# Reviewing a nanobody against an L7Ae-family protein

A glutamine in a loop just past the end of a helix marks this site on the target, a ribosomal protein L7Ae/L30e/S12e/Gadd45 domain-containing protein from the Terrabacteria group. The binder is a 123-residue nanobody (VHH). The structures and binding effects here are all model predictions, and experiments could show otherwise.

Target sequence: MNRNKVLGDLGLARRANKLILGEIAAWELMKKGKAILAFLASDAGKNTSKRLVDKSTTYQVRLIRDFTAVELEQAVGLANIKVIALADAQFAQLLIQAIDE

Starting nanobody: QVQLVETGGGLVQAGGSLRLSCVASGGTFSRLNMGWFRQAPGKERDFVAGIQAGDGRTYYQDSVKGRFTISRDNAKNTVYLQMNSLKPEDTAVYYCKAAEVDKDGVNLYGIVWGRGTLVTVSS

In silico complex, binder last:
Amino acid sequence: MNRNKVLGDLGLARRANKLILGEIAAWELMKKGKAILAFLASDAGKNTSKRLVDKSTTYQVRLIRDFTAVELEQAVGLANIKVIALADAQFAQLLIQAIDE
Amino acid sequence: QVQLVETGGGLVQAGGSLRLSCVASGGTFSRLNMGWFRQAPGKERDFVAGIQAGDGRTYYQDSVKGRFTISRDNAKNTVYLQMNSLKPEDTAVYYCKAAEVDKDGVNLYGIVWGRGTLVTVSS
């Protein structure tokens, strides 16, 4: 995994308005089969983590848990970010390539 | 790498039954979480049913509980969706979806979709 490239590409996706932010919005995309990739802060609370892991498993969405809330927040330039989802195929592929490095 | 082929769609009268099959190739089937989504004409795609690798835990959308059953046969690399008591509202293209589970059983990756099979339920 190229961590700096993942965080940089999240920033690009944020500026392009391609990030879906928050647990509820991410869950709705997963239920519709639109979520290609999601991020859950590695230090999210146990209940939030359990719900997101269960939902991503149920709806078969790849979940990345390698980044703290602070790392995600700094990458996207927003506060209180624990869950990020992507439905955009091009940005999701860009991120997956950096994740799989 | 993983490829999915759905079969078993067709035309059926309301109250009838169909069994959909999804055959997976190119991977370790026992590590695949599998599921079905459907897209009715003019509607967004929506989750129908899923079955986990490992413990075989199943999940269903509320509107299909008690009528649909998802199952897997690891020897045949196949997931089934048994659809009973079909209604016109069940008319949709049904898509199989798979995701690999890593060796720790925690992370999903290698997400793939099948091409879909059409189910038409006439009244």

Numbering is sequential along each chain, with no antibody scheme applied. The glutamine is target Gln60, between a helix (Ser56 to Tyr59) and its loop neighbors Val61 and Arg62. The nanobody's CDR loops meet this stretch, while its framework covers target Lys31 to Lys34.

Every change is in the binder, and each variant is compared with the parent, the best design so far.

## Tyr59→Ile/Ala98→Ser

Binder Tyr59, in CDR2, rests against target Thr58, and Ala98, in CDR3, grazes target Gln60. With both changes in place, predicted binding is about the same, and the parent stays. Ile and Ser keep those respective contacts, which suggests that the aromatic ring is dispensable.

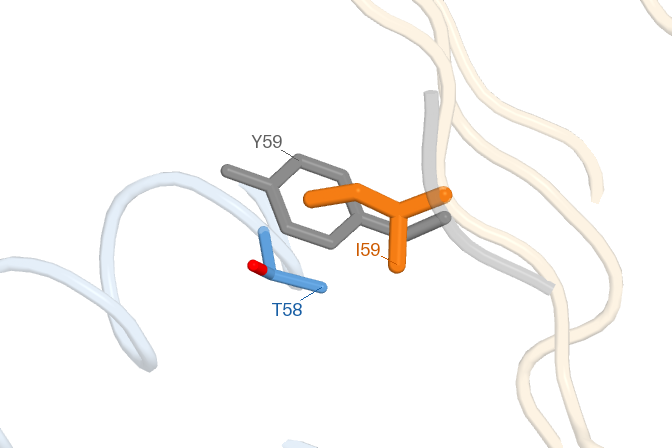
Tyr59→Ile beside target Thr58, with the old side chain gray, the new one orange and target residues blue. Here and below, any dashes link polar atoms that lie close in one sampled model; only those that persist from model to model count as bonds in the text.

## Ala98→Leu

Here Ala98, at the edge of target Gln60, changes alone. The modeled complex suggests that Leu loosens binding, so it is dropped. Its backbone hydrogen-bonds to Gln60, but the larger side chain finds no packing partner on the target and may be awkward to accommodate.

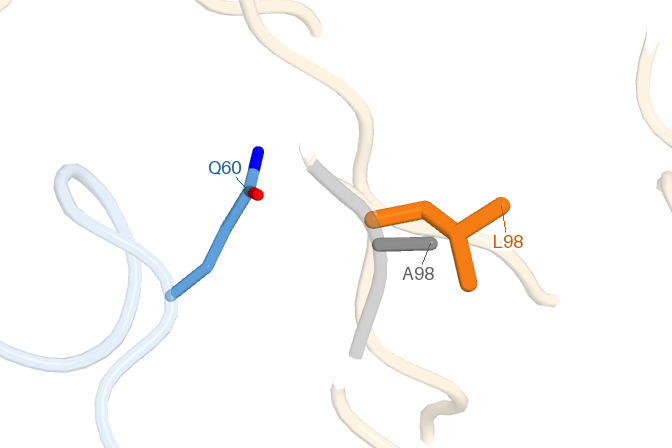
Ala98→Leu near target Gln60.

## Tyr109→Lys

Tyr109 of CDR3 lies against target Arg62. The change is predicted to be neutral for binding and is not kept. Lys still touches Arg62 despite bringing a like charge close, so this contact seems undemanding.

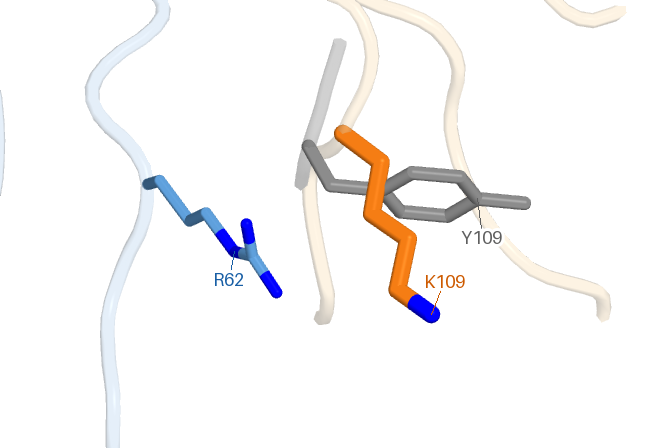
Tyr109→Lys next to target Arg62.

## Gly35→Ile/Tyr59→Arg/Ile111→Met

Gly35 of CDR1 skims target Gln60, binder Tyr59 touches target Thr58, and Ile111 of CDR3 meets target Val61. Together the changes are expected to weaken the complex greatly, and the parent stands.

Ile35 presses against target Tyr59 and Gln60, Arg59 hydrogen-bonds to target Thr58, and Met111 spans target Gln60 to Arg62. However, binder Met34 loses its backbone bond to Gln60, and Phe47 and Gln52 lose contacts with the target helix. Added bulk may displace the binder, though no single change can be blamed.

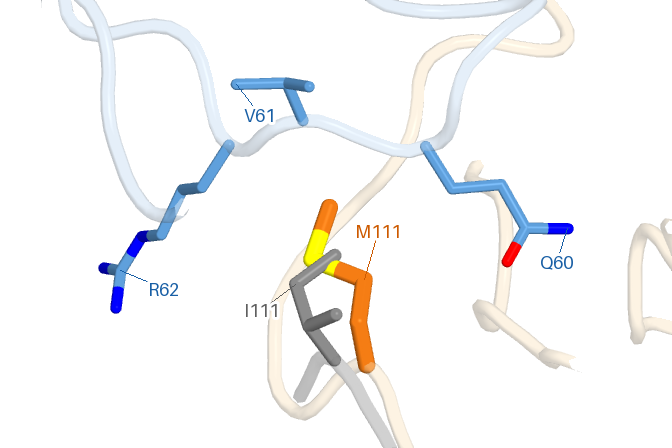
Ile111→Met with target Gln60, Val61 and Arg62.

## Gly35→Ser/Leu108→Phe

Gly35 only just reaches target Gln60, while Leu108 of CDR3 nestles against target Thr57, Gln60 and Val61. In this variant, predicted recognition is far poorer, and neither change is kept. Ser35 still only grazes Gln60, and Phe108 trades Thr57 for target Arg62. Binder Lys97, Ala99 and Ile111 lose their packing, so either enlargement may be unseating CDR3.

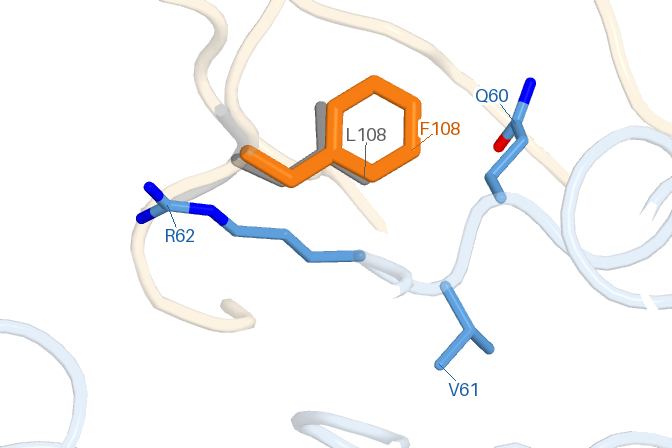
Leu108→Phe with target Gln60, Val61 and Arg62, the old binder laid onto the new pose.

## Tyr59→Gly/Leu108→Tyr

Binder Tyr59 covers target Thr58, and Leu108 sits among target Thr57, Gln60 and Val61. The predicted outcome is a large loss of affinity, leaving the parent in place. No reliable binding arrangement emerges, so contacts cannot explain the result. Removing the side chain at 59 or adding a ring at 108 could each contribute.

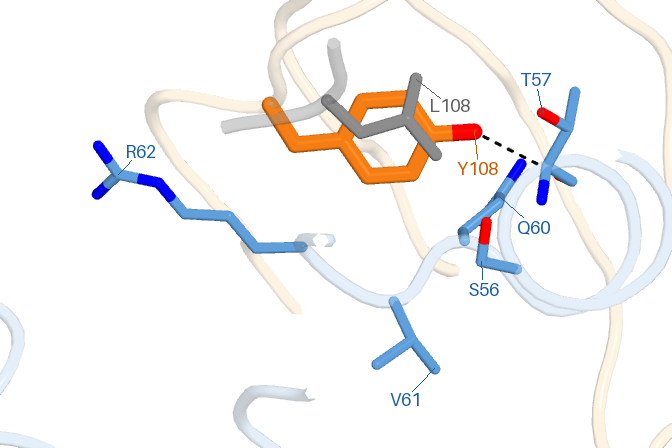
Leu108→Tyr with target Ser56, Thr57 and Gln60 to Arg62.

## Tyr59→Val/Leu108→Ile

The same binder residues, Tyr59 on target Thr58 and Leu108 by target Thr57, Gln60 and Val61, now become branched aliphatics. Predicted binding about matches the parent's, and the parent is retained. Val59 still reaches Thr58. Ile108 meets target Gln60 and Arg62, while binder Tyr109 and Ile111 lose their contacts, apparently an even exchange.

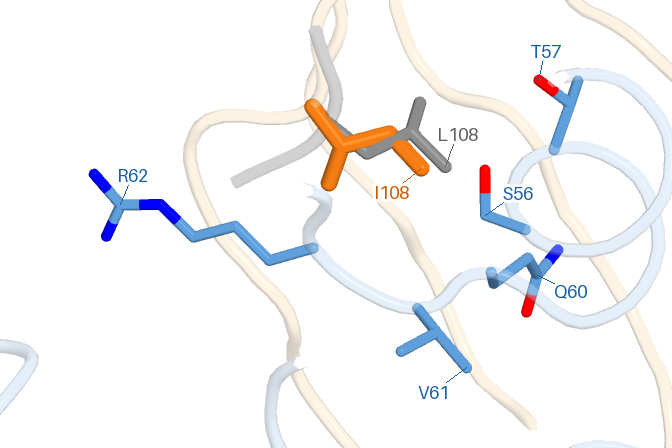
Leu108→Ile with target Ser56, Thr57 and Gln60 to Arg62.

## Gly35→Gln

Gly35, which has no side chain, sits just within reach of target Gln60. Modeling suggests that Gln loosens binding severely, and it is discarded. The variant has no dependable pose. Since the variants carrying Ile or Ser here also fare badly, the likely reason is a lack of room for a side chain.

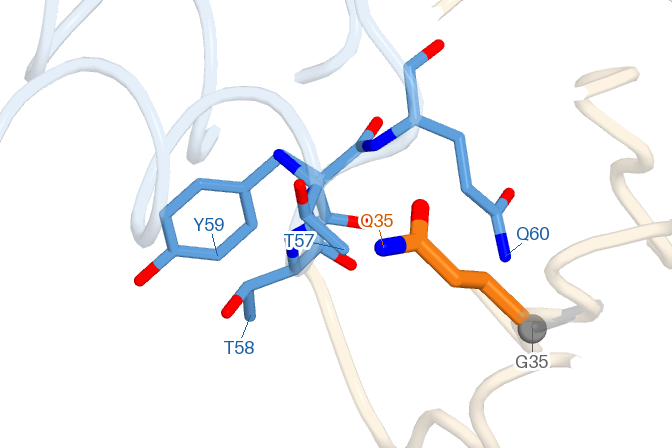
Gly35→Gln near target Thr57 to Gln60, the variant laid onto the earlier design's pose.

## Tyr59→Lys

Binder Tyr59, the partner of target Thr58, now changes alone. The change is predicted to help binding, and this variant becomes the parent. Lys touches the same threonine and makes no new bond, so the contacts do not explain the gain.

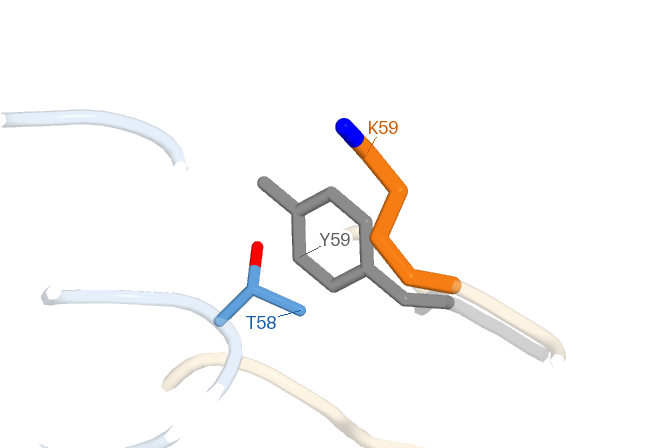
Tyr59→Lys beside target Thr58.

## Gly54→Leu/Asn107→Val/Ile111→Asn

Neither Gly54 in CDR2 nor Asn107 in CDR3 holds a lasting target contact, and Ile111 lies against target Val61 and Arg62 in this parent. The combination is expected to strengthen the complex, and all three changes carry forward.

Val107 settles against target Gln60, Val61 and Arg62, Asn111 reaches Ile36 on a target strand, and Leu54 stays out of contact. Binder Asn33 gains a backbone bond to Gln60, while Leu108 stops leaning on that residue. New nonpolar packing at 107 is a plausible cause, but it is not isolated here.

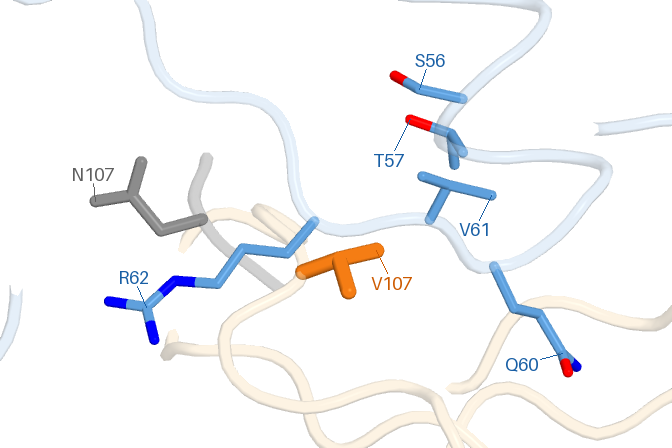
Asn107→Val with target Ser56, Thr57 and Gln60 to Arg62.

## Ala98→Phe/Asn111→Leu

Ala98 brushes target Gln60, and Asn111 touches target Ile36. Predicted recognition is far poorer in this variant, so the parent stays. Phe98 bonds to Gln60 through its backbone, but Leu111 has no stable partner. Binder Met34 loses its bond to Gln60, and Lys97 its bond to the target Tyr59 backbone. Bulk at 98 is a suspect, though the change at 111 may share the cost.

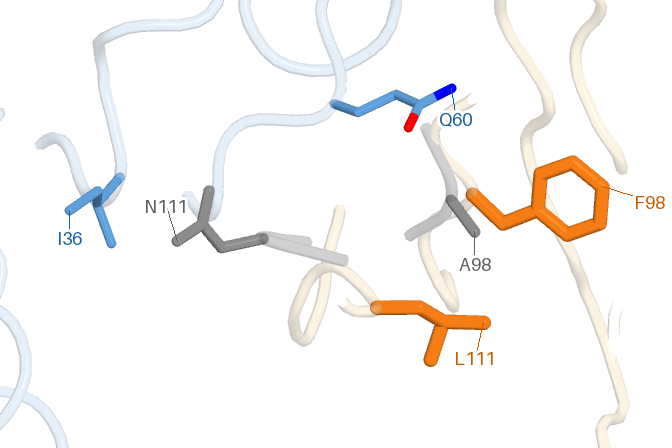
Ala98→Phe/Asn111→Leu with target Ile36 and Gln60.

## Lys59→His/Ala98→Leu

Binder Lys59 lies along target Thr58, and Ala98 borders target Gln60. The prediction is a large loss of affinity, and the pair is dropped. His keeps the Thr58 contact, and Leu98 again makes a backbone bond to Gln60. Leu98 was unfavorable alone and probably contributes, while the share due to His is unknown.

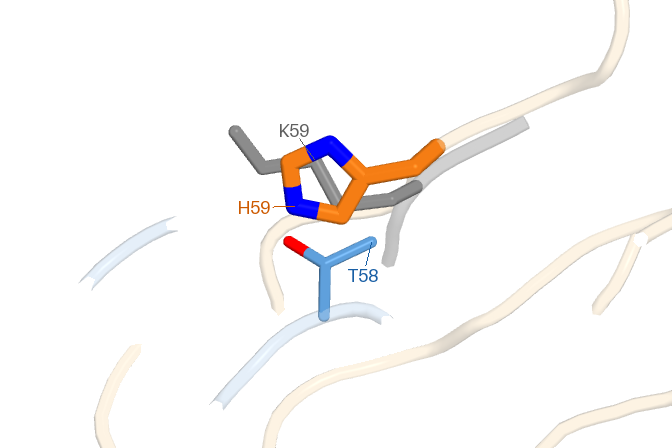
Lys59→His beside target Thr58.

## Val107→Asn/Leu108→Gln/Asn111→Ile

Val107 covers target Gln60 to Arg62, the Leu108 backbone bonds to target Arg62, and Asn111 meets target Ile36. With these changes in place, computed binding is about the same, and the parent continues. Asn107 loses hold of the target and Ile111 only skims it, but Gln108 hydrogen-bonds to the backbone of target Ser56 and Val61. Those bonds may offset the lost packing.

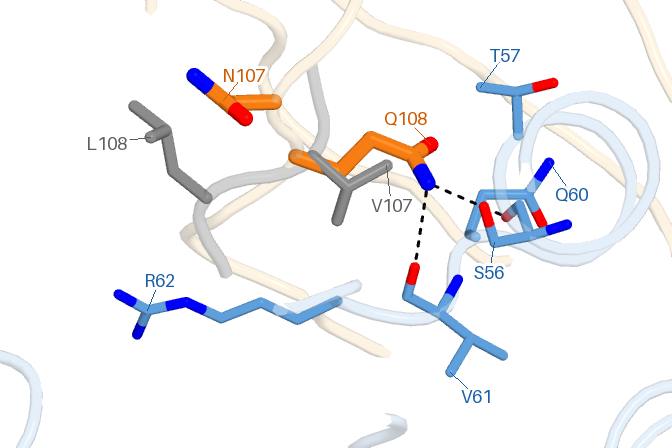
Val107→Asn/Leu108→Gln with target Ser56, Thr57 and Gln60 to Arg62.

## Lys97→Arg/Val107→Ala

Lys97 of CDR3 hydrogen-bonds to the target Tyr59 backbone and both bonds to and lies against target Gln60. Val107 covers target Gln60 to Arg62. The modeled complex suggests much looser binding, and neither change survives.

Arg97 bonds to the backbone of target Ala35, Tyr59 and Gln60, and Ala107 makes a backbone pairing with target Leu63. Yet the packing at 107 is gone, as is binder Glu44's salt bridge to target Lys32. The new hydrogen bonds apparently cannot make up for these losses.

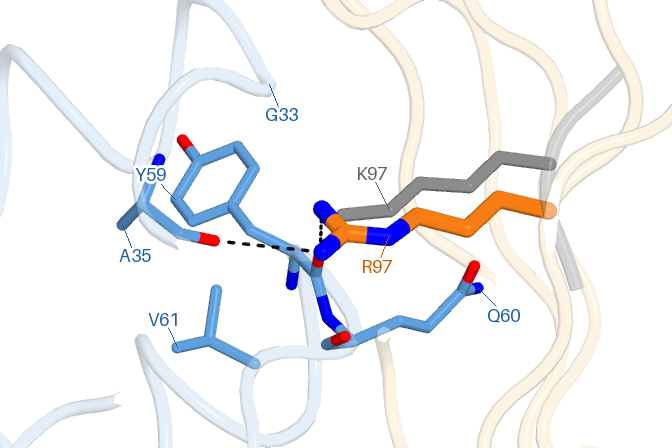
Lys97→Arg with target Gly33, Ala35 and Tyr59 to Val61.

## Val107→Ile/Leu108→Ile

Val107 rests on target Gln60, Val61 and Arg62, and Leu108 holds Arg62 through a backbone bond. The pair is predicted to help binding and becomes the new parent. Both isoleucines keep their predecessors' contacts. The extra carbon at 107 may fill the surface better, and branching near the backbone at 108 may steady the loop.

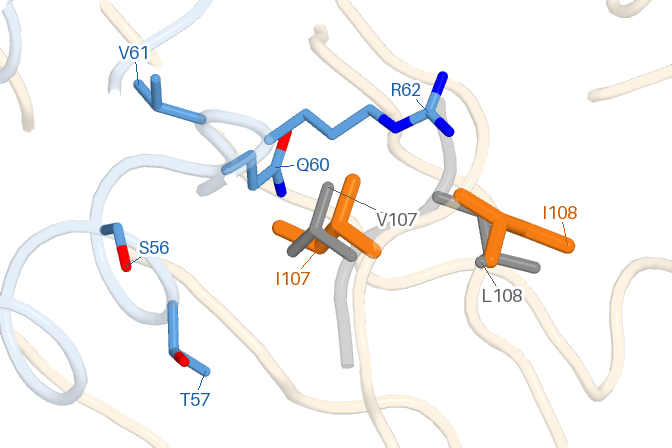
Val107→Ile/Leu108→Ile with target Ser56, Thr57 and Gln60 to Arg62.

## Ile107→Val

Ile107, lying across target Gln60 to Arg62, reverts while Ile108 remains. This is expected to weaken the complex, so Ile107 stays. Val touches the same target residues with one carbon fewer. The comparison isolates a benefit from Ile107, probably through fuller packing.

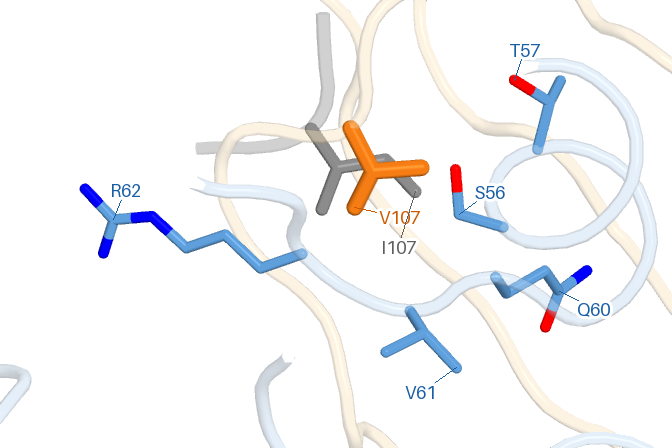
Ile107→Val with target Ser56, Thr57 and Gln60 to Arg62.

## Lys59→Thr

Binder Lys59 contacts target Thr58. In the Thr variant, predicted recognition is about equal to the parent's, and Lys is retained. Thr keeps the contact, and binder Arg45 gains a bond to the target Gly33 backbone. A positive charge at 59 therefore appears unnecessary.

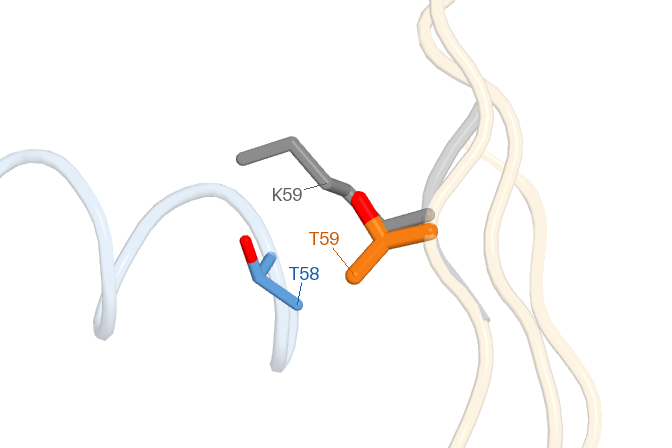
Lys59→Thr beside target Thr58.

## Asn33→Gln/Ile108→Gln/Asn111→Gly

Asn33 of CDR1 and Ile108 make backbone bonds to target Gln60 and Arg62, respectively, and Asn111 touches target Ile36. The predicted outcome is a loss of affinity, and the parent holds.

Gln33 keeps its bond and adds another to the target Thr57 backbone. Gln108, however, only grazes Arg62, Gly111 leaves Ile36, and binder Met34 loses its bond to Gln60. A looser CDR3 may outweigh the gain in CDR1, though the effects cannot be separated.

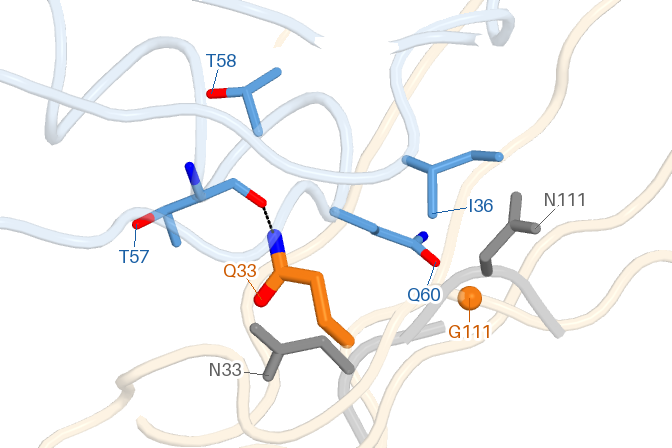
Asn33→Gln/Asn111→Gly with target Ile36, Thr57, Thr58 and Gln60.

## Ile107→Asp

Ile107 spans target Gln60, Val61 and Arg62. With Asp in place, predicted binding is far weaker, and the change is rejected. Despite the positive charge of Arg62, Asp forms no lasting contact. Binder Ala98 and Ile108 lose their backbone bonds to the target, and Asn111 leaves target Ile36. Burying a carboxylate on this patch is probably too costly, so the loop shifts.

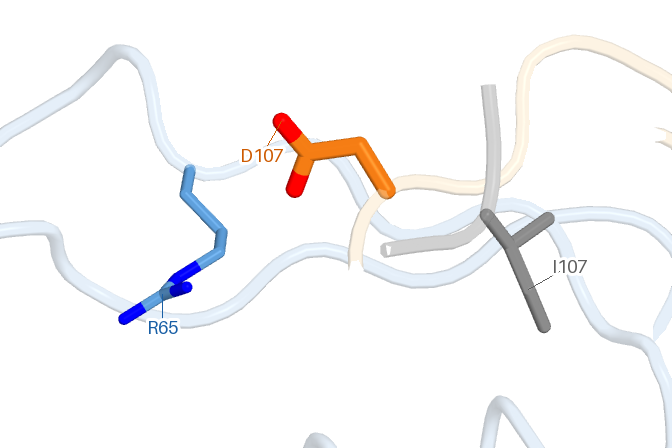
Ile107→Asp with target Arg65, the old binder laid onto the new pose.

## The resulting design

The best design overall carries Gly54→Leu/Tyr59→Lys/Asn107→Ile/Leu108→Ile/Ile111→Asn. It is predicted to bind far better than the starting nanobody, with a confidently modeled interface.

Final sequence: QVQLVETGGGLVQAGGSLRLSCVASGGTFSRLNMGWFRQAPGKERDFVAGIQALDGRTKYQDSVKGRFTISRDNAKNTVYLQMNSLKPEDTAVYYCKAAEVDKDGVIIYGNVWGRGTLVTVSS

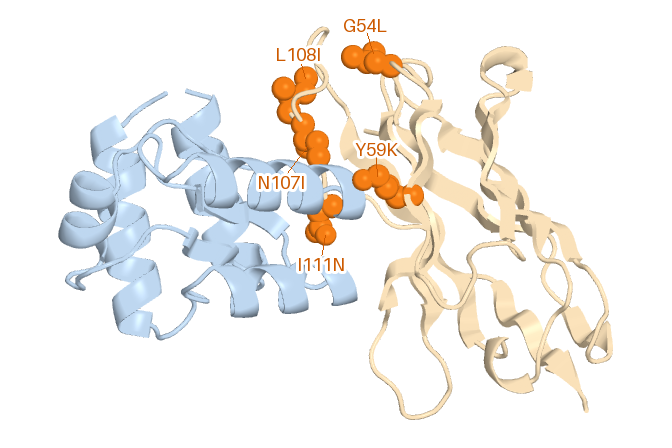
The whole final complex, with the target pale blue, the binder pale orange and side chains that differ from the start as orange spheres.

## What this target wants from a binder

The predictions favor a close backbone fit around target Gln60, which bonds to the main chain of binder Asn33, Met34, Lys97 and Ala98. The Lys97 side chain also holds the backbone of target Tyr59 and Gln60. Nearby, they favor Gly at binder position 35 and a small residue at 98.

Across target Gln60 to Arg62, they favor a branched nonpolar side chain at binder position 107, with Ile ahead of Val. Ile108 bonds to Arg62 through its backbone, and Asn111 reaches target Ile36, but neither these nor Leu54 has a demonstrated benefit alone. Opposite target Thr58, Lys is preferred to Tyr at binder position 59, and Thr does about as well as Lys.

Binder Phe37, Glu44, Phe47 and Trp113 cover target Lys31 to Lys34, supplying aromatic packing and salt bridges to Lys32 and Lys34. These framework positions were never varied, so their tolerance is unknown.

The predictions argue against a side chain at binder position 35, bulk at 98 and Asp at 107. Aromatics at 108 and Arg at 97 also warrant caution, although they appear only alongside other changes.